# Side-chain changes in a minibinder for a Pseudonocardia ANTAR domain protein

The starting design is a 64-residue minibinder whose two helices lie against a mostly helical face of its target, an ANTAR domain-containing protein from Pseudonocardia.

Target sequence: MDDHDDRLRLGLREILDNAVRDVPGADGAVVTVLRDDAVTTGRPRLERLVGGWACDEGPCVDAMLARRTTTILLDDVETEAAERWPDYAGTAGRSGVRSVLSFVMAPPGAAPAAVSFHAGRSGVLGDPSRTVGMVFVLQAAVALYGGQQVGRLIEILGTRDVIGQATGILMERFGLDDEQAYAMLVSSAQDTDTSLLDIATWLTGQGKPPLS

Starting design: MSESIKRLLERYLKELKKEIKKTEKELKEAKDAGDDEAVAKLKKINAFLIWLYRVAKDVLKDID

The predicted pose of the binder on its target:
């Protein structure tokens, strides 16, 4: 593996580590790329760049082959995928994966890729997960396809500042340390079935009323 | 639920539009200079930026 690929994998690892921390319900993530080695082997090859779980069949692979930029949500892999993608469902089950949220990217003239979030419980990846997850997917897209020239676009998408501000408000209001405040924020998002970022936004928004 | 992400995406789209305009200007300059290698590189970057803009805009639209 050359130096360029090592830097890409490290950057994607950092993005995914942040995403798993911030995306509601996510237990892990993976980045895959569909390589066009088809001329030699007669079929494309799925390469896993970062993460611990991937499968050579499934709805992501179908979307990549169709070159479709799309989002795929499986609330329960076992019930939703077993008929169409039995090997995918089997592999997911053996890996402890019960739900999946995948973002397939097919920019013109480039190899398709996907960022896939997964969880060990069914039904825990929903609209809040999709919204927050896409912010990290846009960062991954810049890392994968943008090169150094447009790398600053990743920094614009940093959601850490909003969550950090909300954590700070909780620390001040309730006398919590940062771990306690973050845990309170996460618990509130889970209890209300809303995203961590939405809870953080409401808390920080109280200092800046939108309509008053 | 998603007001902070809306503001983030709106800022992101604004910055993407600036980068697209910058890239299109550089592409015109490269074409005028006959720099075929720069033209090929900038076309690829421009196509990616336009695609990225559309993806981000679709996300913002779905939040609404």
């Amino acid at each position: 593996m050359d130096d360029h690929d090592d830097r890409l994998r490290l950057g994607l690892r950092e993005i995914l580590d942040n995403a798993v921390r911030d995306v509601p319900g996510a237990d892990g993530a993976v980045v895959t790329v569909l390589r066009d080695d088809a001329v030699t082997t007669g079929r494309p090859r799925l390469e896993r760049l970062v993460g611990g779980w991937a499968c050579d069949e499934g709805p992501c692979v179908d979307a990549m082959l169709a070159r479709r930029t799309t989002t795929i949500l499986l609330d329960d892999v076992e019930t939703e995928a077993a008929e169409r993608w039995p090997d995918y469902a089997g592999t997911a089950g053996r890996s402890g994966v019960r739900s999946v949220l995948s973002f397939v990217m097919a920019p013109p003239g480039a190899a398709p890729a996907a960022v896939s979030f997964h969880a060990g419980r069914s039904g825990v990846l929903g609209d809040p997960s999709r919204t927050v997850g896409m912010v990290f997917v846009l960062q991954a897209a810049v890392a994968l396809y943008g090169g150094q020239q447009v790398g600053r676009l990743i920094e614009i998408l940093g959601t850490r500042d909003v969550i950090g501000q909300a954590t700070g408000i909780l620390m001040e209001r309730f006398g919590l340390d940062d771990e306690q405040a973050y845990a309170m924020l996460v618990s509130s998002a889970q209890d209300t079935d809303t995203s961590l970022l939405d809870i953080a936004t409401w808390l920080t928004g109280q200092g800046k009323p939108p309509l008053s | 639920m998603s007001e902070s992400i809306k503001r983030l995406l709106e800022r992101y789209l604004k910055e993407l539009k600036k980068e697209i305009k910058k890239t299109e200007k550089e592409l015109k300059e490269a074409k005028d200079a006959g720099d075929d290698e720069a033209v090929a590189k900038l076309k690829k970057i421009n196509a990616f930026l336009i695609w990225l803009y559309r993806v981000a805009k679709d996300v913002l639209k779905d939040i609404d």

Binder helix 1 runs from target T131 and L197 past L157 and L153 to V150. Helix 2 sets binder F48 against target A141, V142, Y145 and G146, and binder W51 against target T69 and residues 105 to 108, then continues past target L138 and M134.

All structures and binding outcomes here are computed, not measured. Each variant is built on the best design so far, called the reference, and compared with it. Mutations always refer to the binder.

## 1. S2V + Y12->F + E19->Q

In helix 1, S2 grazes target D198, Y12 packs against target L138, L153, I156 and L157, and E19 touches target V150 and forms a salt bridge with R152. Predicted binding increases, and this variant becomes the reference.

V2 makes no lasting contact, F12 rests on target L153 and L157, and Q19 gives up the salt bridge, only brushing target Q149. Removing a hydroxyl from among leucines may help, but the three mutations cannot be separated.

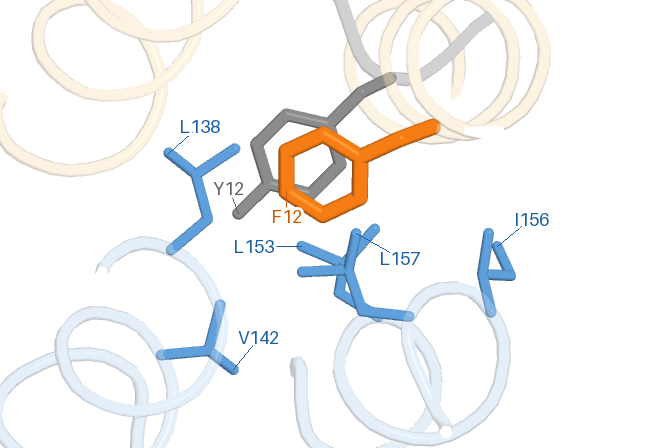
Y12->F beside target L138, L153 and L157, with the old side chain gray, the new one orange and target residues blue. Here and below, any dashes link polar atoms that lie close in one sampled model; the text goes by what most predictions agree on, which may be fewer bonds.

## 2. R7->F + L16->G

R7 has no stable target contact, and L16 lightly touches target L153. Against the reference, the variant is predicted to bind worse and is dropped.

F7 reaches target I163, Y182 and L196, while G16 still skims L153. Glycine tends to destabilize a helix, which could outweigh the added packing.

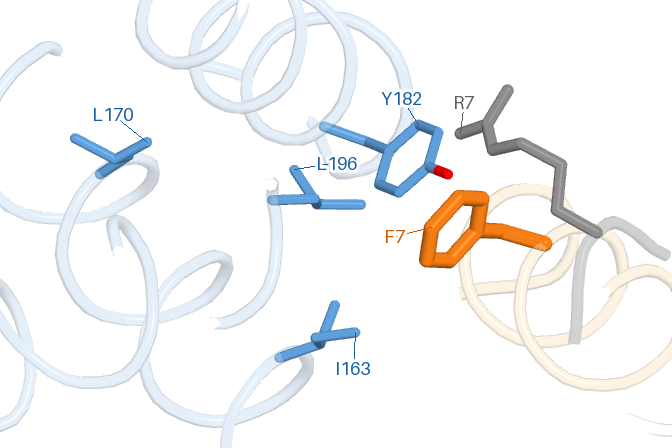
R7->F with target I163, Y182 and L196.

## 3. I45->Q + F48->L

In helix 2, I45 grazes target Q149, and F48 lies on target A141, Y145 and G146. The computed effect on binding is unfavorable.

The binder shifts. Q45 hydrogen-bonds to target Q149, but L48 leaves the ring's former partners for target P107. Leucine may be too small to cover the surface that glycine and alanine leave open, although either mutation could be responsible.

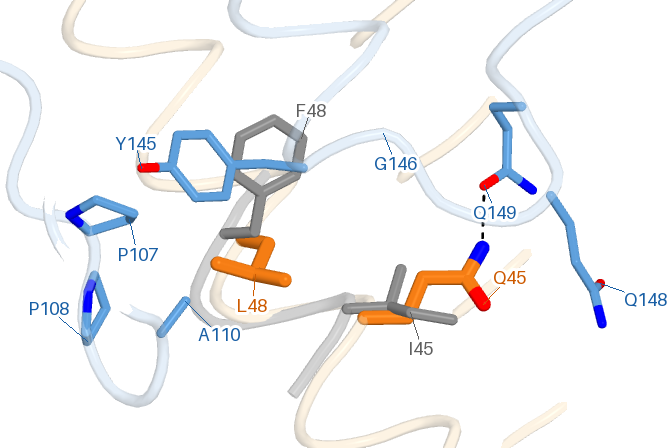
I45->Q + F48->L near target P107, Y145, G146 and Q149.

## 4. W51->F + V55->Y

W51 hydrogen-bonds to target T69 and packs on T69, M105, P107 and P108; V55 only brushes target T69, M134 and L138. The variant ranks below the reference for predicted binding.

F51 keeps the packing but lacks the indole NH needed for the hydrogen bond. Y55 settles against target T69, M105, M134 and V137. The lost bond or crowding by the tyrosine could explain the decline.

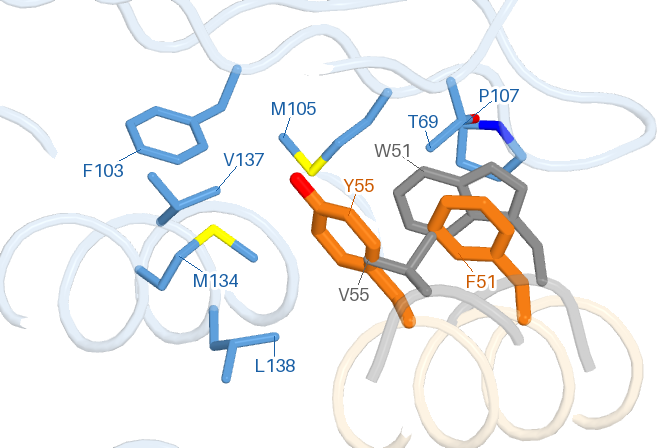
W51->F + V55->Y among target T69, M105, P107, M134 and V137.

## 5. F12->Y + A47->S + F48->W

F12 contacts target L153 and L157, A47 skims target P108, and F48 covers target A141, Y145 and G146. Predicted binding falls sharply.

The binder cannot be placed reliably, so no new contacts can be read. Since the starting design accommodates Y12, suspicion falls more on the bulky W48, though it is not tested alone.

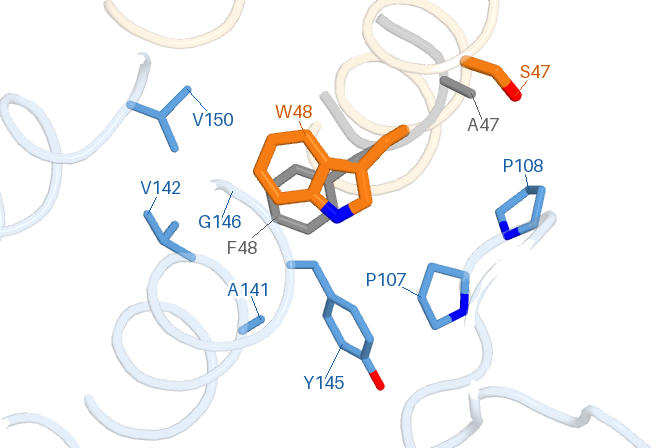
A47->S + F48->W near target P108, A141, Y145 and G146.

## 6. L52->F

L52 sits in light contact with target L138, A141, V142 and L153. The variant is modelled as a far worse binder than the reference.

F52 presses on target L138, A141 and V142, the binder moves, and binder A56 loses target L138. The ring probably overfills the space and displaces the helix.

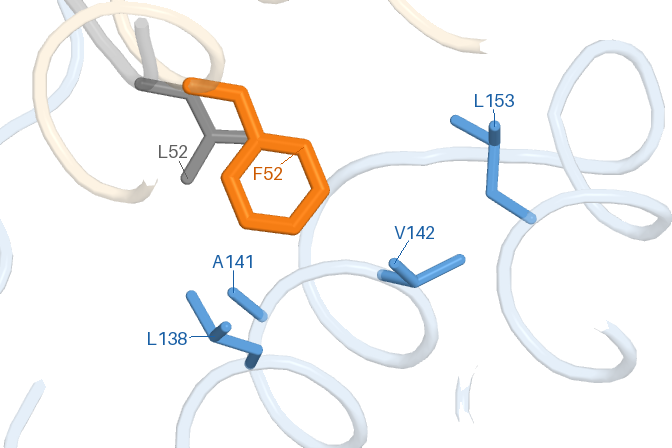
L52->F among target L138, A141, V142 and L153.

## 7. F12->M

The F12 ring rests on target L153 and L157. For predicted binding, the call is unfavorable.

M12 touches target L138 and L157 but gives up L153, and binder A56 again loses target L138. A flexible chain appears to fill this hydrophobic patch less well than a rigid ring.

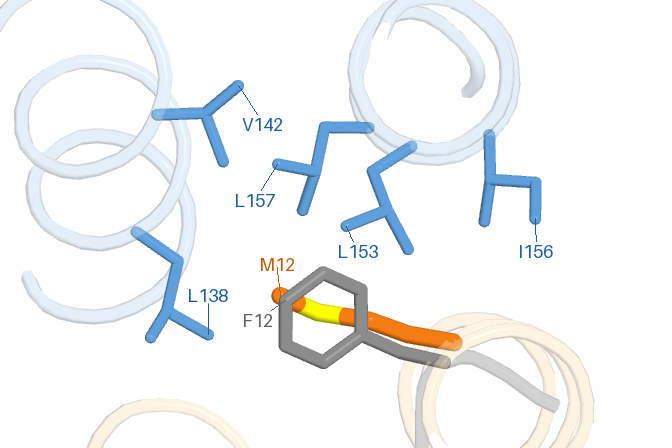
F12->M with target L138, L153 and L157.

## 8. L9->I + A56->M

L9 grazes target L138, and A56 packs against it. Compared with the reference, the variant ranks lower in computed binding.

I9 has no persistent contact. M56 spans target M134 and L138, while binder I63 comes away from target T131. The longer side chain may lift the end of helix 2, but I9 could also contribute.

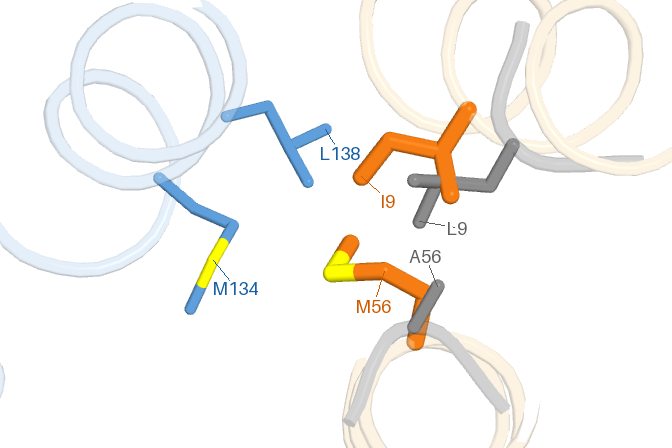
L9->I + A56->M beside target M134 and L138.

## 9. L9->Q + F48->Y

L9 lies at the edge of target L138, and F48 on target A141, Y145 and G146. The predicted change in binding is a large decrease.

No dependable binding geometry emerges. Both mutations add polar groups to largely nonpolar surroundings, which may be costly. Every replacement of F48 so far comes with a loss, though always alongside another mutation.

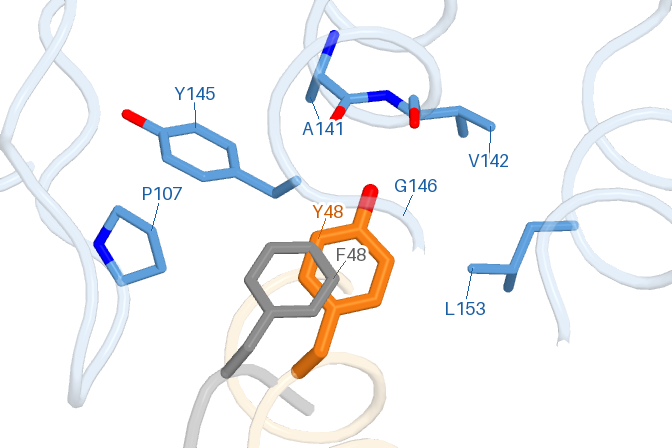
F48->Y near target A141, V142, Y145 and G146.

## 10. E15->K + I45->L

E15 packs on target L153 and I156, and I45 just reaches target Q149. The variant is predicted to bind better and becomes the reference.

K15 retains target I156, while L45 packs on target G146 and V150. Binder Q19 also gains target V150, and binder M1 gains target P128 and V132. Leucine's shape plausibly seats helix 2 better, although the charge reversal may matter too.

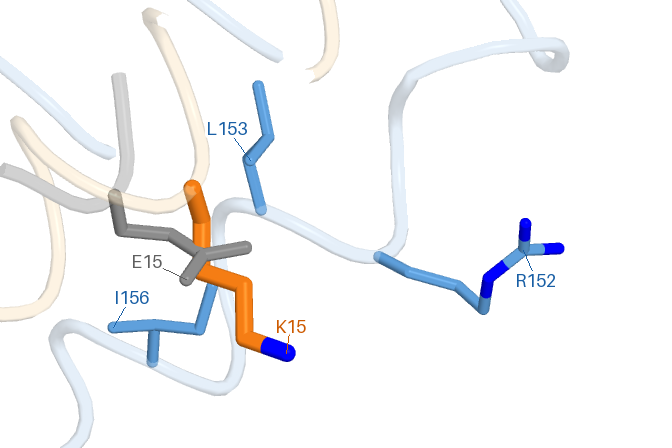
E15->K with target R152, L153 and I156.

## 11. A40->D

A40, in helix 2, makes no lasting contact with the target. Its replacement is computed to be about neutral for binding, and the reference stands.

D40 also stays clear of the target, which probably explains why the charge is tolerated.

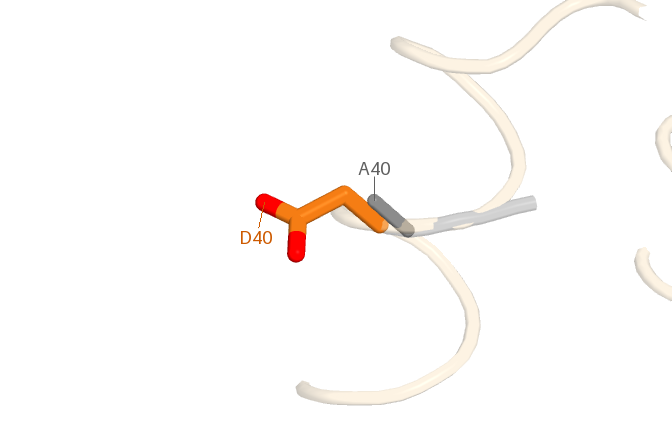
A40->D, with no target residue close enough to draw.

## 12. L49->N

L49 packs against target V150. The variant ranks far below the reference for predicted binding.

N49 hydrogen-bonds to target Q149, but the binder shifts, and binder M1 and Q19 lose their recently gained contacts. The hydrogen bond seems a poor exchange for hydrophobic packing that holds the binder in position.

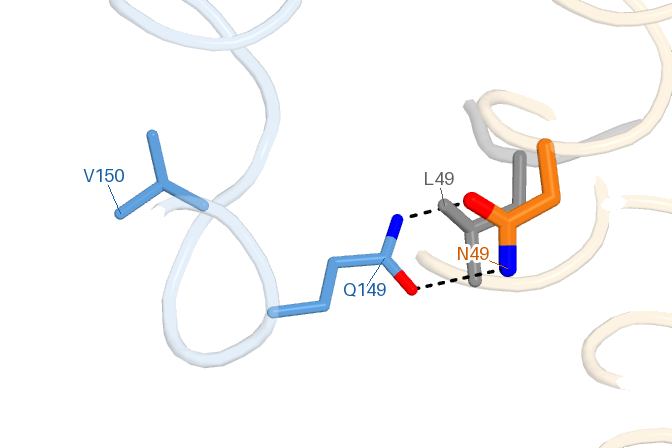
L49->N beside target Q149 and V150.

## 13. I5->V + K25->R

I5 packs on target T131 and V135, while K25 has no stable partner on the target. Predicted binding is essentially unchanged, so neither mutation is kept.

V5 preserves both contacts and R25 makes none, suggesting that a slightly smaller branched residue suffices at position 5.

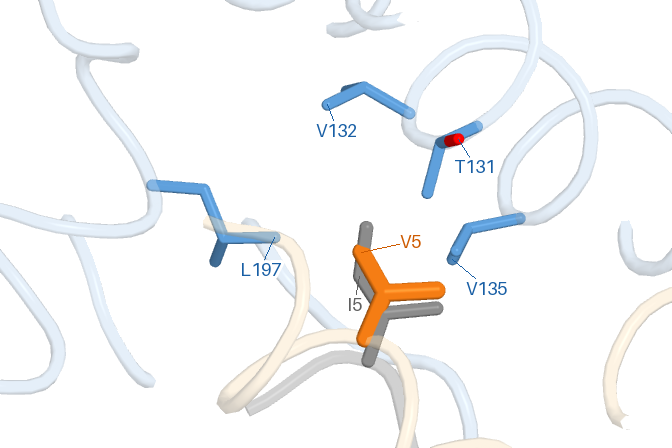
I5->V with target T131, V132 and V135.

## 14. K22->E

K22, in helix 1, does not engage the target. The variant is modelled as roughly equivalent to the reference and is not adopted.

E22 likewise finds no partner, so the reversed charge presumably has little to act on.

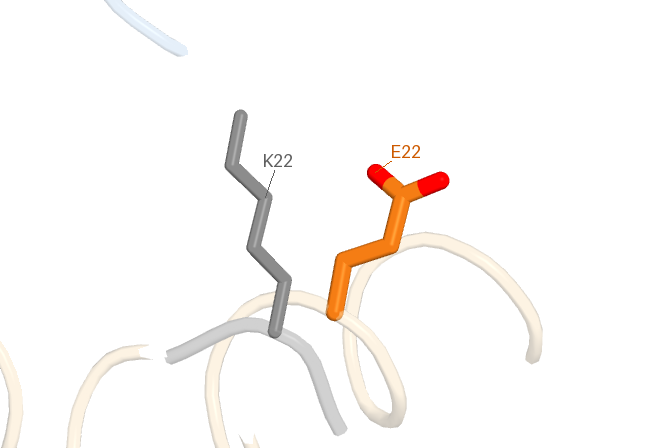
K22->E, with no target residue near enough to show.

## 15. V59->H

V59, late in helix 2, packs on target M134. The predicted effect on binding is favorable, and the variant becomes the reference.

H59 packs on target R130, T131 and M134 and hydrogen-bonds to the T131 backbone. Binder F12 gains target L138, and binder V55 gains target M134. Histidine likely suits this partly polar site because it adds a hydrogen bond while extending the existing packing.

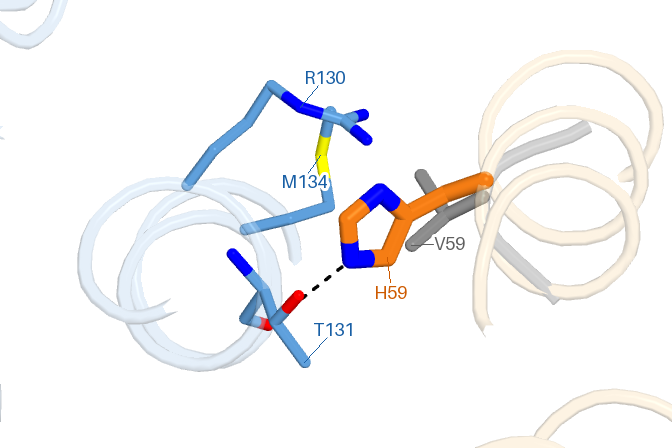
V59->H against target R130, T131 and M134.

## 16. K22->E + E26->Q + L42->W

K22 and E26 have no steady contacts, and L42 grazes target Q149. The variant ranks about level with the reference for predicted binding and is not kept.

E22 and Q26 remain free, while W42 packs on target Q149. Leaning on this polar side chain appears to add little.

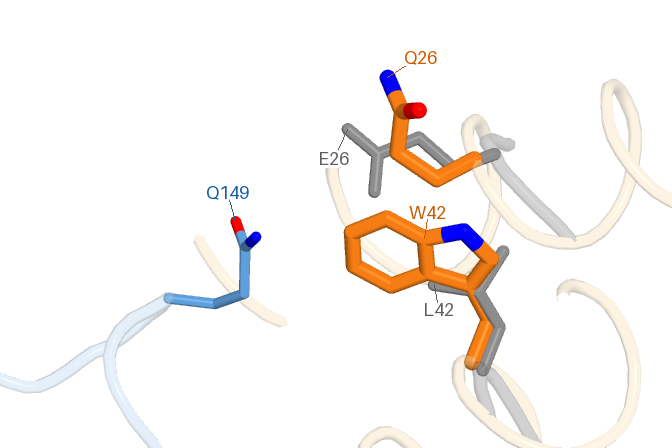
E26->Q + L42->W, with target Q149.

## What the target favors

The best design is variant 15, carrying S2->V + Y12->F + E15->K + E19->Q + I45->L + V59->H. It has a confidently modelled interface and is predicted to bind far better than the starting design.

Final design: MVESIKRLLERFLKKLKKQIKKTEKELKEAKDAGDDEAVAKLKKLNAFLIWLYRVAKDHLKDID

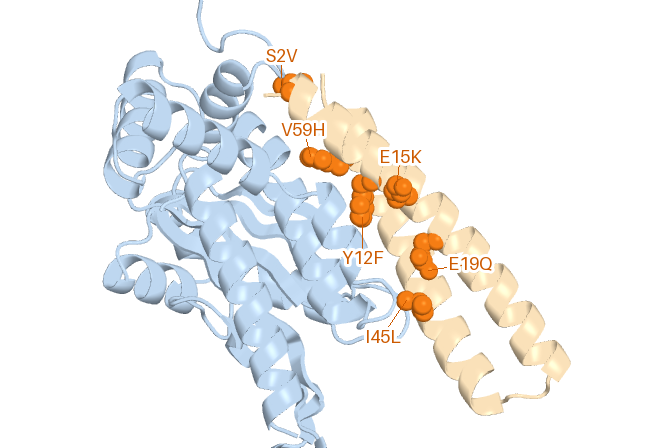
The final complex, with the target pale blue, the binder pale orange and side chains that differ from the start as orange spheres.

The predictions favor a closely fitted hydrophobic interface with hydrogen bonds at its margins. On binder helix 1, they favor phenylalanine at 12 against target L138, L153, I156 and L157, and accept a branched nonpolar residue at 5. On helix 2, they favor leucine at 49 against target V150 and histidine at 59 by target T131. Variants with several mutations also support leucine at 45, phenylalanine at 48 over target A141 to G146, and tryptophan at 51 bonded to target T69.

The predictions disfavor extra bulk at binder position 52, and possibly at 55 and 56, as well as trading hydrophobic packing for a hydrogen bond to target Q149. Binder positions 22, 25, 26 and 40 make no steady contact and appear to tolerate the polar and charged substitutions tried.